# Substitutions in a minibinder against a PilZ domain-containing protein

The target is a PilZ domain-containing protein from an Acidobacteriota bacterium.

Target sequence: MLRGALAHCATVAWMYTHEAMNAPARRPARVPVRLQLESRAVSRVETMWGTVVNLSAAGMLVELGFPLAPGTELDFSFLLPGEDSPVAGSGQIVRRATPSRYGVRFDGLEDDASERLRRFVARREEKA

Starting binder: ERELLGRLEDDDLSIEFYRLSSGRITVEIEYGDKVYVFPLPPPDPEEALARFSFSEESRRKIFDAIREFLRSQ

Modelled complex:
């Protein structure tokens, strides 16, 4: 039986825990960008040029001129501002946001690209 | 290590041209809270033009800077 200060602390902790658990699942912020995208669907030979239109640590929204179905796997490469080598890796189309825009989840990033990406996103969020 | 080839700043617009260690030429543009990175020449000029659809004045400044940079090379 918690009375007085201890009961108050438990109630406050419950309120904070409930709000954190009920907050929108979140969400690495999506940083607006326009980065030249080089990509290739695993099932295709041709390079697909496009644009990364926003970016997070876990995925990207891309604009492509070629229709792709959800579930399609692709390899990709794009250059972050300030860097000499690209972020490259593999991912999967997880949704079609518009006829030309696709949500891509990163499945694997090469070398230290994951760390570079997280740092870039954090820097842009501070600047915003 | 990349090499800065040219730079222009005007109000909230920053344009920088680089040569990457790979030999590629890239342009980096900051405008407001957005950043643009693409090679020169771009692989798809129509798509490159679409990237600059926000303001006519800013778009003109960007195209002029790219044109002047290319002329100087």
């Amino acid at each position: 039986m918690l009375r007085g200060a201890l009961a108050h602390c438990a109630t406050v902790a419950w309120m904070y825990t409930h709000e954190a658990m009920n907050a929108p699942a979140r969400r690495p912020a999506r940083v607006p960008v326009r980065l030249q995208l080089e990509s290739r669907a695993v099932s295709r030979v041709e390079t697909m040029w496009g644009t990364v239109v926003n970016l997070s640590a876990a995925g990207m929204l891309v604009e492509l001129g070629f229709p792709l179905a959800p579930g399609t796997e692709l390899d990709f490469s794009f250059l972050l501002p300030g860097e000499d080598s690209p972020v490259a890796g593999s991912g999967q189309i997880v949704r079609r946001a518009t006829p030309s825009r696709y949500g891509v989840r990163f499945d694997g990033l090469e070398d230290d690209a994951s760390e570079r990406l997280r740092r870039f996103v954090a820097r842009r969020e501070e600047k915003a | 290590e990349r090499e800065l080839l040219g730079r222009l700043e005007d109000d909230d617009l920053s344009i920088e041209f680089y040569r990457l260690s790979s030999g590629r030429i890239t342009v980096e543009i900051e405008y407001g809270d957005k950043v643009y990175v693409f090679p020169l020449p771009p692989p798809d000029p129509e798509e490159a033009l679409a990237r600059f659809s926000f303001s006519e004045e800013s778009r003109r400044k960007i195209f002029d800077a790219i044109r002047e940079f290319l002329r100087s090379q």

All structures and binding outcomes here are computed predictions, not measurements.

## Pro42Arg

The binder's Pro42 sits in a loop, with no steady target contact. What happens when arginine replaces it?

Result: Predicted affinity falls sharply. Arg42 hydrogen-bonds to target Gln36, but the pose shifts and binder Pro43 leaves target Gln36 and Trp49. Pro42 may hold its neighbor in place.

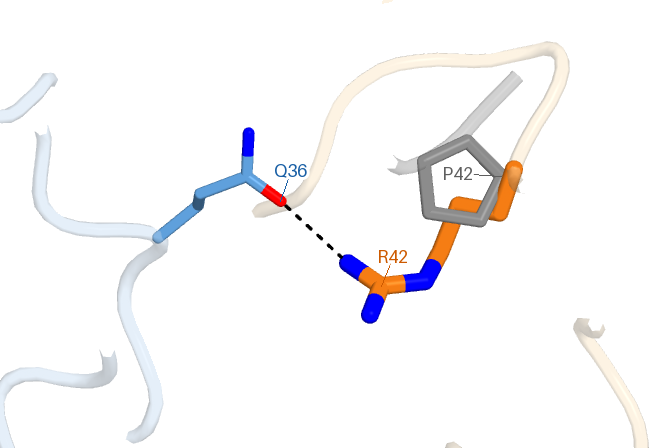
Pro42Arg beside target Gln36, with the old side chain gray, the new one orange and target residues blue. Each close-up shows one of several predicted models, with close polar atoms joined by dashes; some don't hold up in repeat predictions, and the text doesn't count them.

## Val35Pro

Binder Val35, in a strand, rests against target Val33, Pro81 and Arg124 and forms a backbone hydrogen bond with target Arg34. How does proline fare here?

Result: Predicted affinity rises, making this mutant the current lead. Pro35 keeps all those contacts, and binder Lys34 gains packing against target Arg34, though binder Glu30 loses its salt bridge to target Lys127. The ring may fix the backbone in a favorable shape.

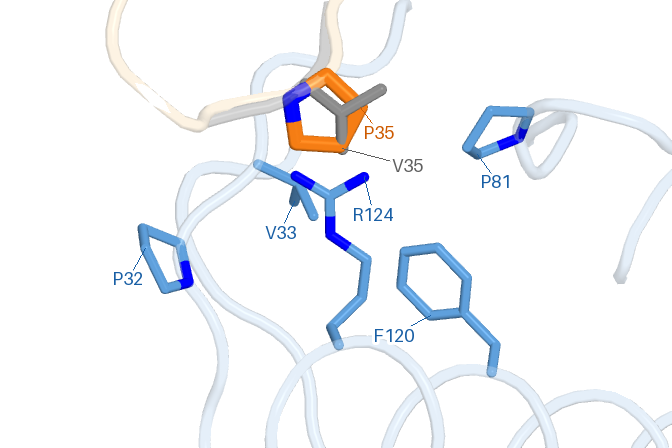
Val35Pro among target Val33, Pro81 and Arg124.

## Pro35Gly

The current lead's Pro35 touches target Val33, Arg34, Pro81 and Arg124. What if glycine takes its place?

Result: The substitution is predicted to be very harmful, and no reliable binding arrangement emerges. Glycine probably costs both nonpolar packing and backbone rigidity.

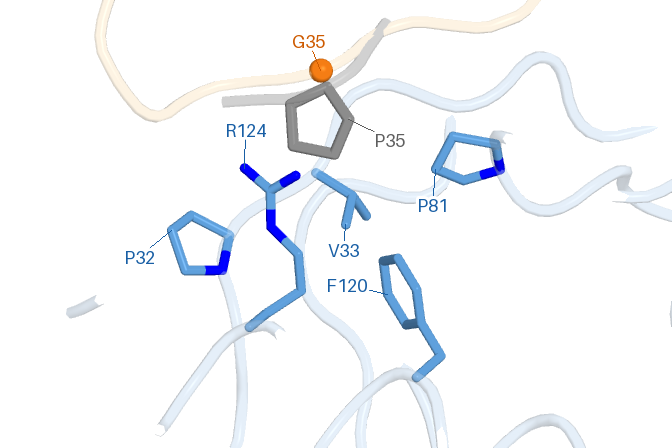
Pro35Gly laid onto the earlier pose, near target Val33, Pro81 and Arg124.

## Leu20Tyr

From another binder strand, Leu20 lies against target Leu79 and Asp84. What does a larger, aromatic side chain do?

Result: Tyrosine is predicted to destabilize the complex greatly. It leaves target Leu79 for Gly82, Glu83 and Asp84, hydrogen-bonding to the Glu83 backbone. Binder Ser21 loses its hydrogen bonds to target Asp84, although binder Ser22 gains one. The ring seems to fit leucine's site poorly.

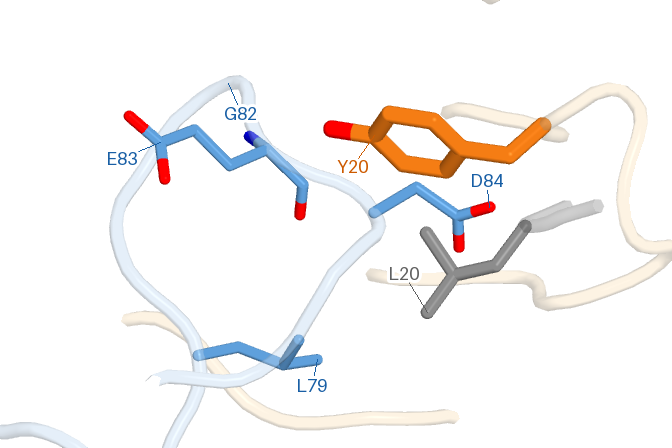
Leu20Tyr with target Leu79, Gly82, Glu83 and Asp84.

## Pro35Met

Binder Pro35 sets a compact ring against target Val33, Pro81 and Arg124. How does long, flexible methionine compare?

Result: Predicted affinity falls steeply. Met35 keeps the backbone bond and still meets target Pro81 and Arg124, but misses Val33. Binder Lys34 also loses packing against target Pro32 and Arg34. Being nonpolar is apparently insufficient without the compact shape.

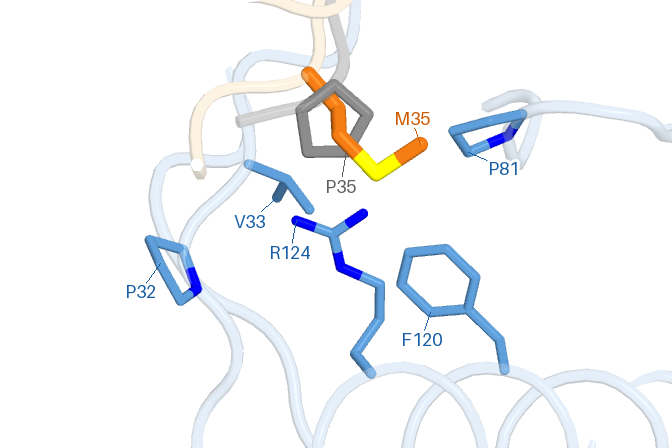
Pro35Met near target Val33, Pro81 and Arg124.

## Arg2Pro

Near the binder's N-terminus, Arg2 touches Gly82 in a target loop. What follows from a proline here?

Result: This mutant is predicted to be harmful. Pro2 contacts target Glu83 and Asp84 instead. Losing a positive charge beside these acidic residues may explain the decline, though Arg2 forms no salt bridge with them.

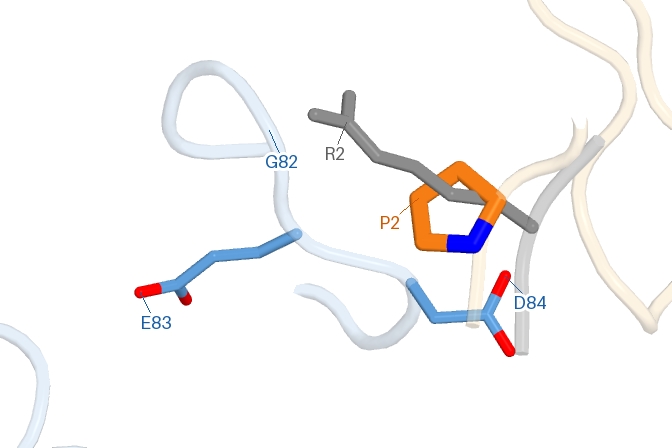
Arg2Pro beside target Gly82, Glu83 and Asp84.

## Leu20His

Binder Leu20 contacts target Leu79 and Asp84. What about histidine, a smaller ring than tyrosine?

Result: Predicted affinity falls a long way, and the model cannot place the binder with confidence. Like tyrosine, this flat, partly polar side chain is probably a poor partner for target Leu79.

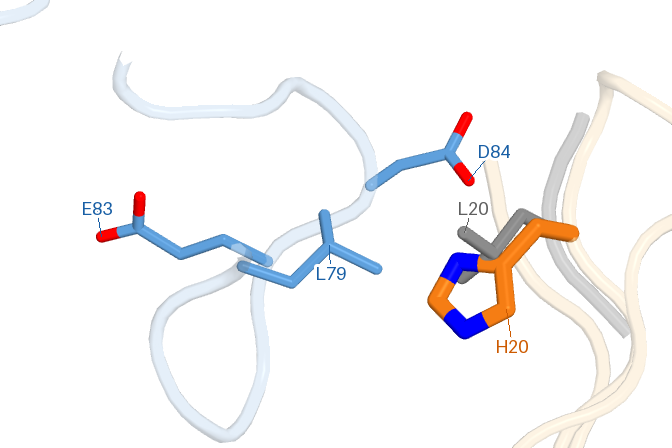
Leu20His near target Leu79, Glu83 and Asp84.

## Arg51Asp

The binder's loop residue Arg51 hydrogen-bonds to the target's Thr51. What does reversing its charge do?

Result: Aspartate is predicted to stabilize the complex, so the current lead becomes Val35Pro + Arg51Asp. Asp51 lies against target Arg34, and binder Glu47 gains a backbone hydrogen bond to that arginine. Binder Lys34 no longer crowds it with a like charge. A better charge match is the likely reason.

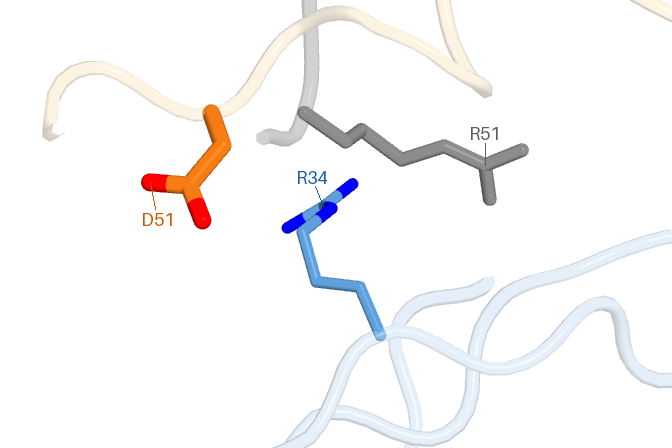
Arg51Asp beside target Arg34, with the old binder laid onto the new pose.

## Asp51Trp

Binder Asp51 now touches target Arg34. How does a bulky, neutral tryptophan fare there?

Result: Predicted affinity falls. The pose shifts and Trp51 finds no steady partner. Binder Glu47 loses its bond to target Arg34, and binder Lys34 returns to that arginine's side. This suggests that aspartate contributes something itself, beyond removing a positive charge.

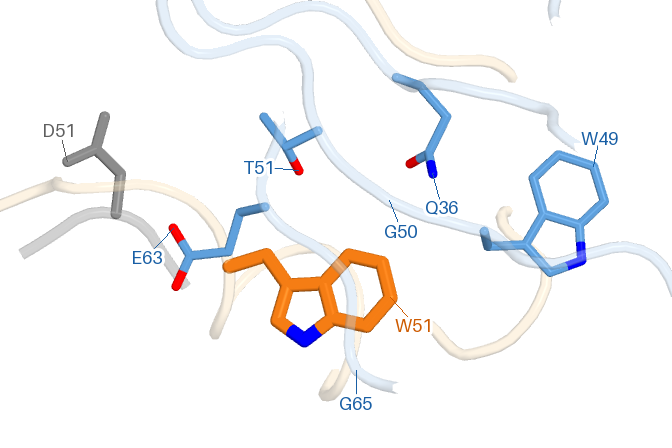
Asp51Trp, with the old binder laid onto the new pose, near target Gln36, Trp49 and Thr51.

## Pro42Arg on Val35Pro + Arg51Asp

Binder Pro42 still has no steady target contact. What does arginine do in this new background?

Result: The substitution is again predicted to be harmful, though less severely. Arg42 hydrogen-bonds to target Gln36, while binder Pro43 again loses target Gln36 and Trp49, and binder Glu47 loses its bond to target Arg34. The new bond apparently cannot repay the disturbance nearby.

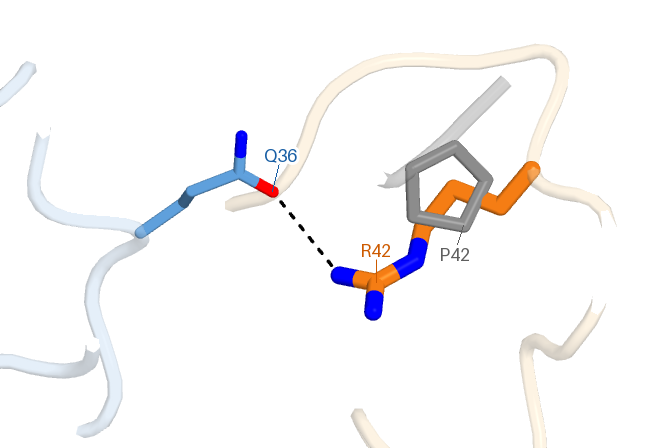
Pro42Arg with target Gln36.

## Pro39Leu

Binder Pro39, further along the strand carrying Pro35, rests on target Gln36. What changes with leucine?

Result: The mutant is predicted to be harmless but no better, and is not kept. Leu39 adds a backbone hydrogen bond to target Gln36 and reaches Trp49, while binder Val37 loses target Leu79. Gains and losses may cancel.

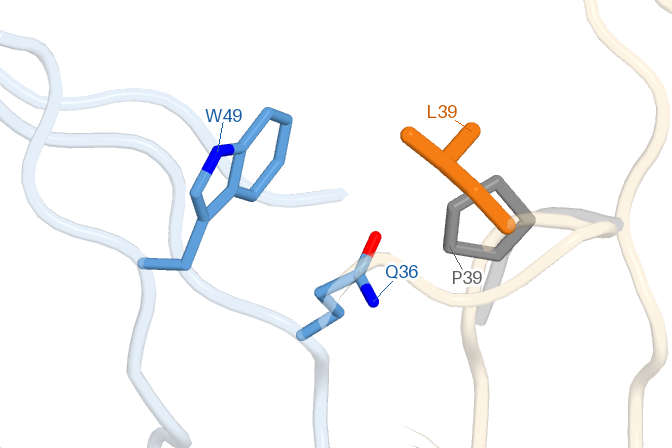
Pro39Leu against target Gln36 and Trp49.

## Pro43Leu

In a binder loop, Pro43 nestles against target Gln36 and Trp49. How does leucine do at this position?

Result: It is predicted to destabilize the complex. Leu43 touches the same residues, so the contacts do not explain the loss. Proline's stiffness may matter to this loop.

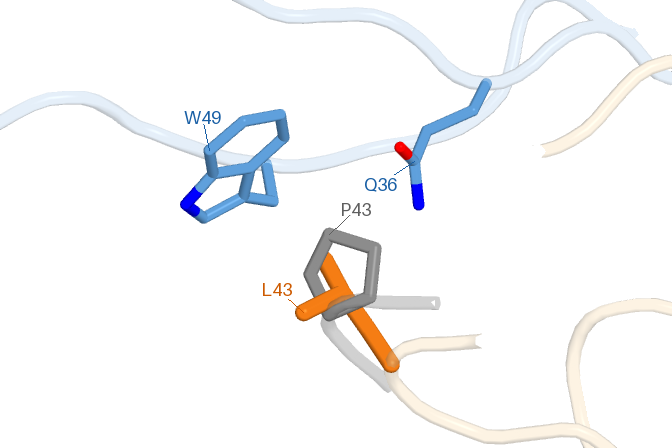
Pro43Leu against target Gln36 and Trp49.

## Ile15Val

The binder's Ile15 is a strand residue with no lasting target contact. What is the effect of trimming one methyl group?

Result: Predicted affinity is about the same, and the current lead stays. Val15 also makes no steady contact, and its similar branched shape probably suits the strand equally well.

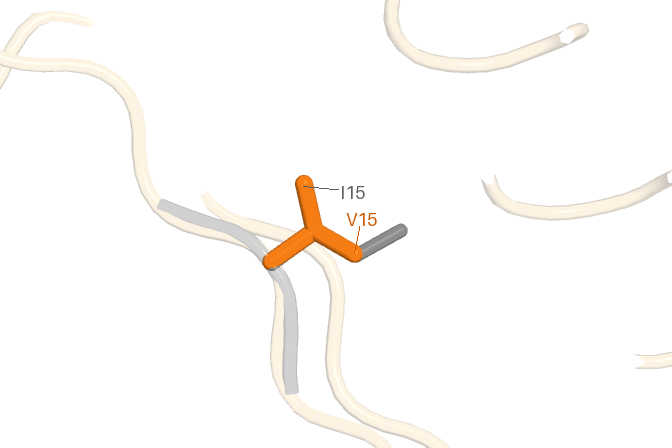
Ile15Val, with no target residue close enough to be drawn.

## Arg2Asp

Binder Arg2 touches target Gly82. What does a charge reversal do here?

Result: Predicted affinity falls drastically, and the binder's placement becomes uncertain. Repulsion from target Glu83 and Asp84 is a plausible cause, consistent with the milder loss from neutral proline.

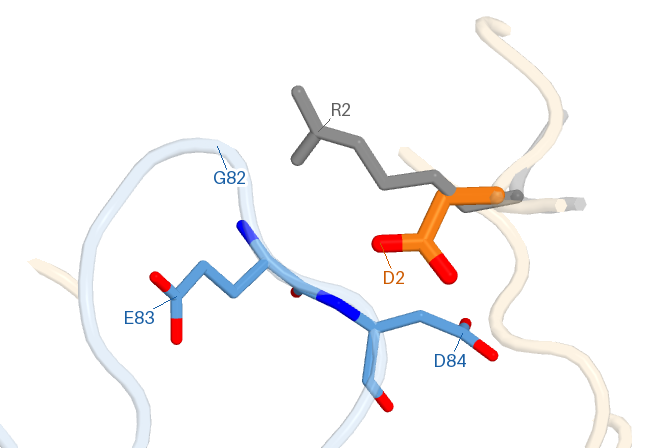
Arg2Asp laid onto the earlier pose, near target Gly82, Glu83 and Asp84.

## Glu68Ala

Glu68 lies in a binder helix and has no steady partner on the target. Does its charge matter?

Result: Removing it is predicted to be harmless, with no clear gain, so the current lead keeps glutamate. Ala68 likewise makes no lasting contact, and alanine generally suits helices.

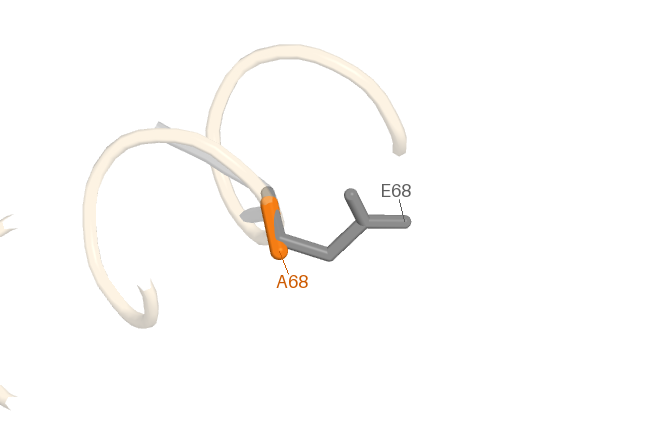
Glu68Ala, with no target residue near enough to be drawn.

## Pro35Asn

Binder Pro35 offers a nonpolar surface to target Val33, Pro81 and Arg124. What happens with polar asparagine?

Result: Asparagine is predicted to destabilize the complex severely. It keeps the backbone bond and hydrogen-bonds to target Arg124, but loses Val33. Binder Glu30 loses its salt bridge to target Arg124, and binder Lys34 leaves target Pro32 and Val33. As with methionine, weaker packing around target Val33 may be responsible.

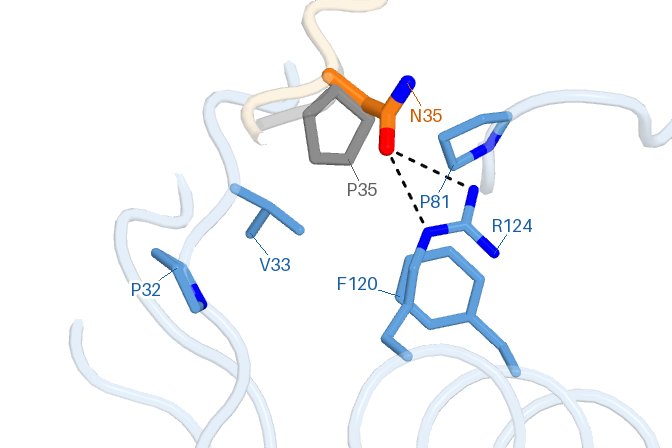
Pro35Asn among target Val33, Pro81 and Arg124.

## What this target wants from a binder

The best design is Val35Pro + Arg51Asp, with a confidently modelled interface and predicted affinity far above the starting binder's.

Final binder: ERELLGRLEDDDLSIEFYRLSSGRITVEIEYGDKPYVFPLPPPDPEEALADFSFSEESRRKIFDAIREFLRSQ

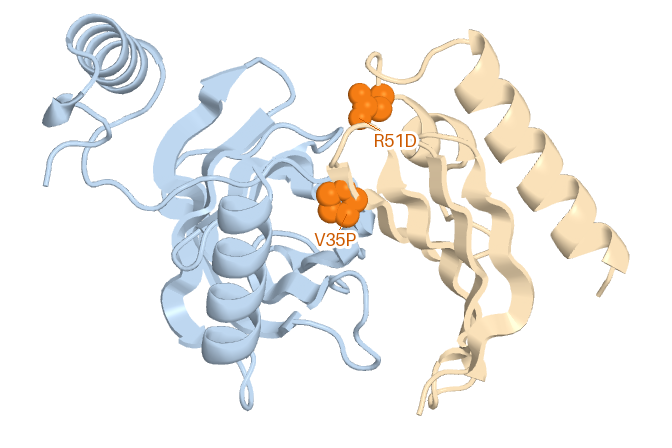
The final complex, with the target pale blue, the binder pale orange and the changed side chains as orange spheres.

The predictions favor a binder strand that pairs with the target's backbone at Arg34 and Gln36, through binder positions 35 and 37. Position 35 does best with a compact, nonpolar side chain against target Val33, Pro81 and Arg124: proline leads valine, while glycine, methionine and asparagine are best avoided. Binder Val37 adds packing against target Leu35, Leu79 and Pro81, and binder Glu30 forms a salt bridge with target Arg124, though neither was varied.

Along the target loop from Leu79 to Asp84, the predictions favor leucine at binder position 20 over tyrosine or histidine, and arginine at binder position 2 over proline or, especially, aspartate. Beside target Arg34 the charge preference reverses, with aspartate favored at binder position 51.

They also favor keeping binder Pro42 and Pro43, the latter against target Gln36 and Trp49, whereas binder positions 15, 39 and 68 tolerate the substitutions tried. Above all, they argue against gaining a hydrogen bond at the cost of existing packing.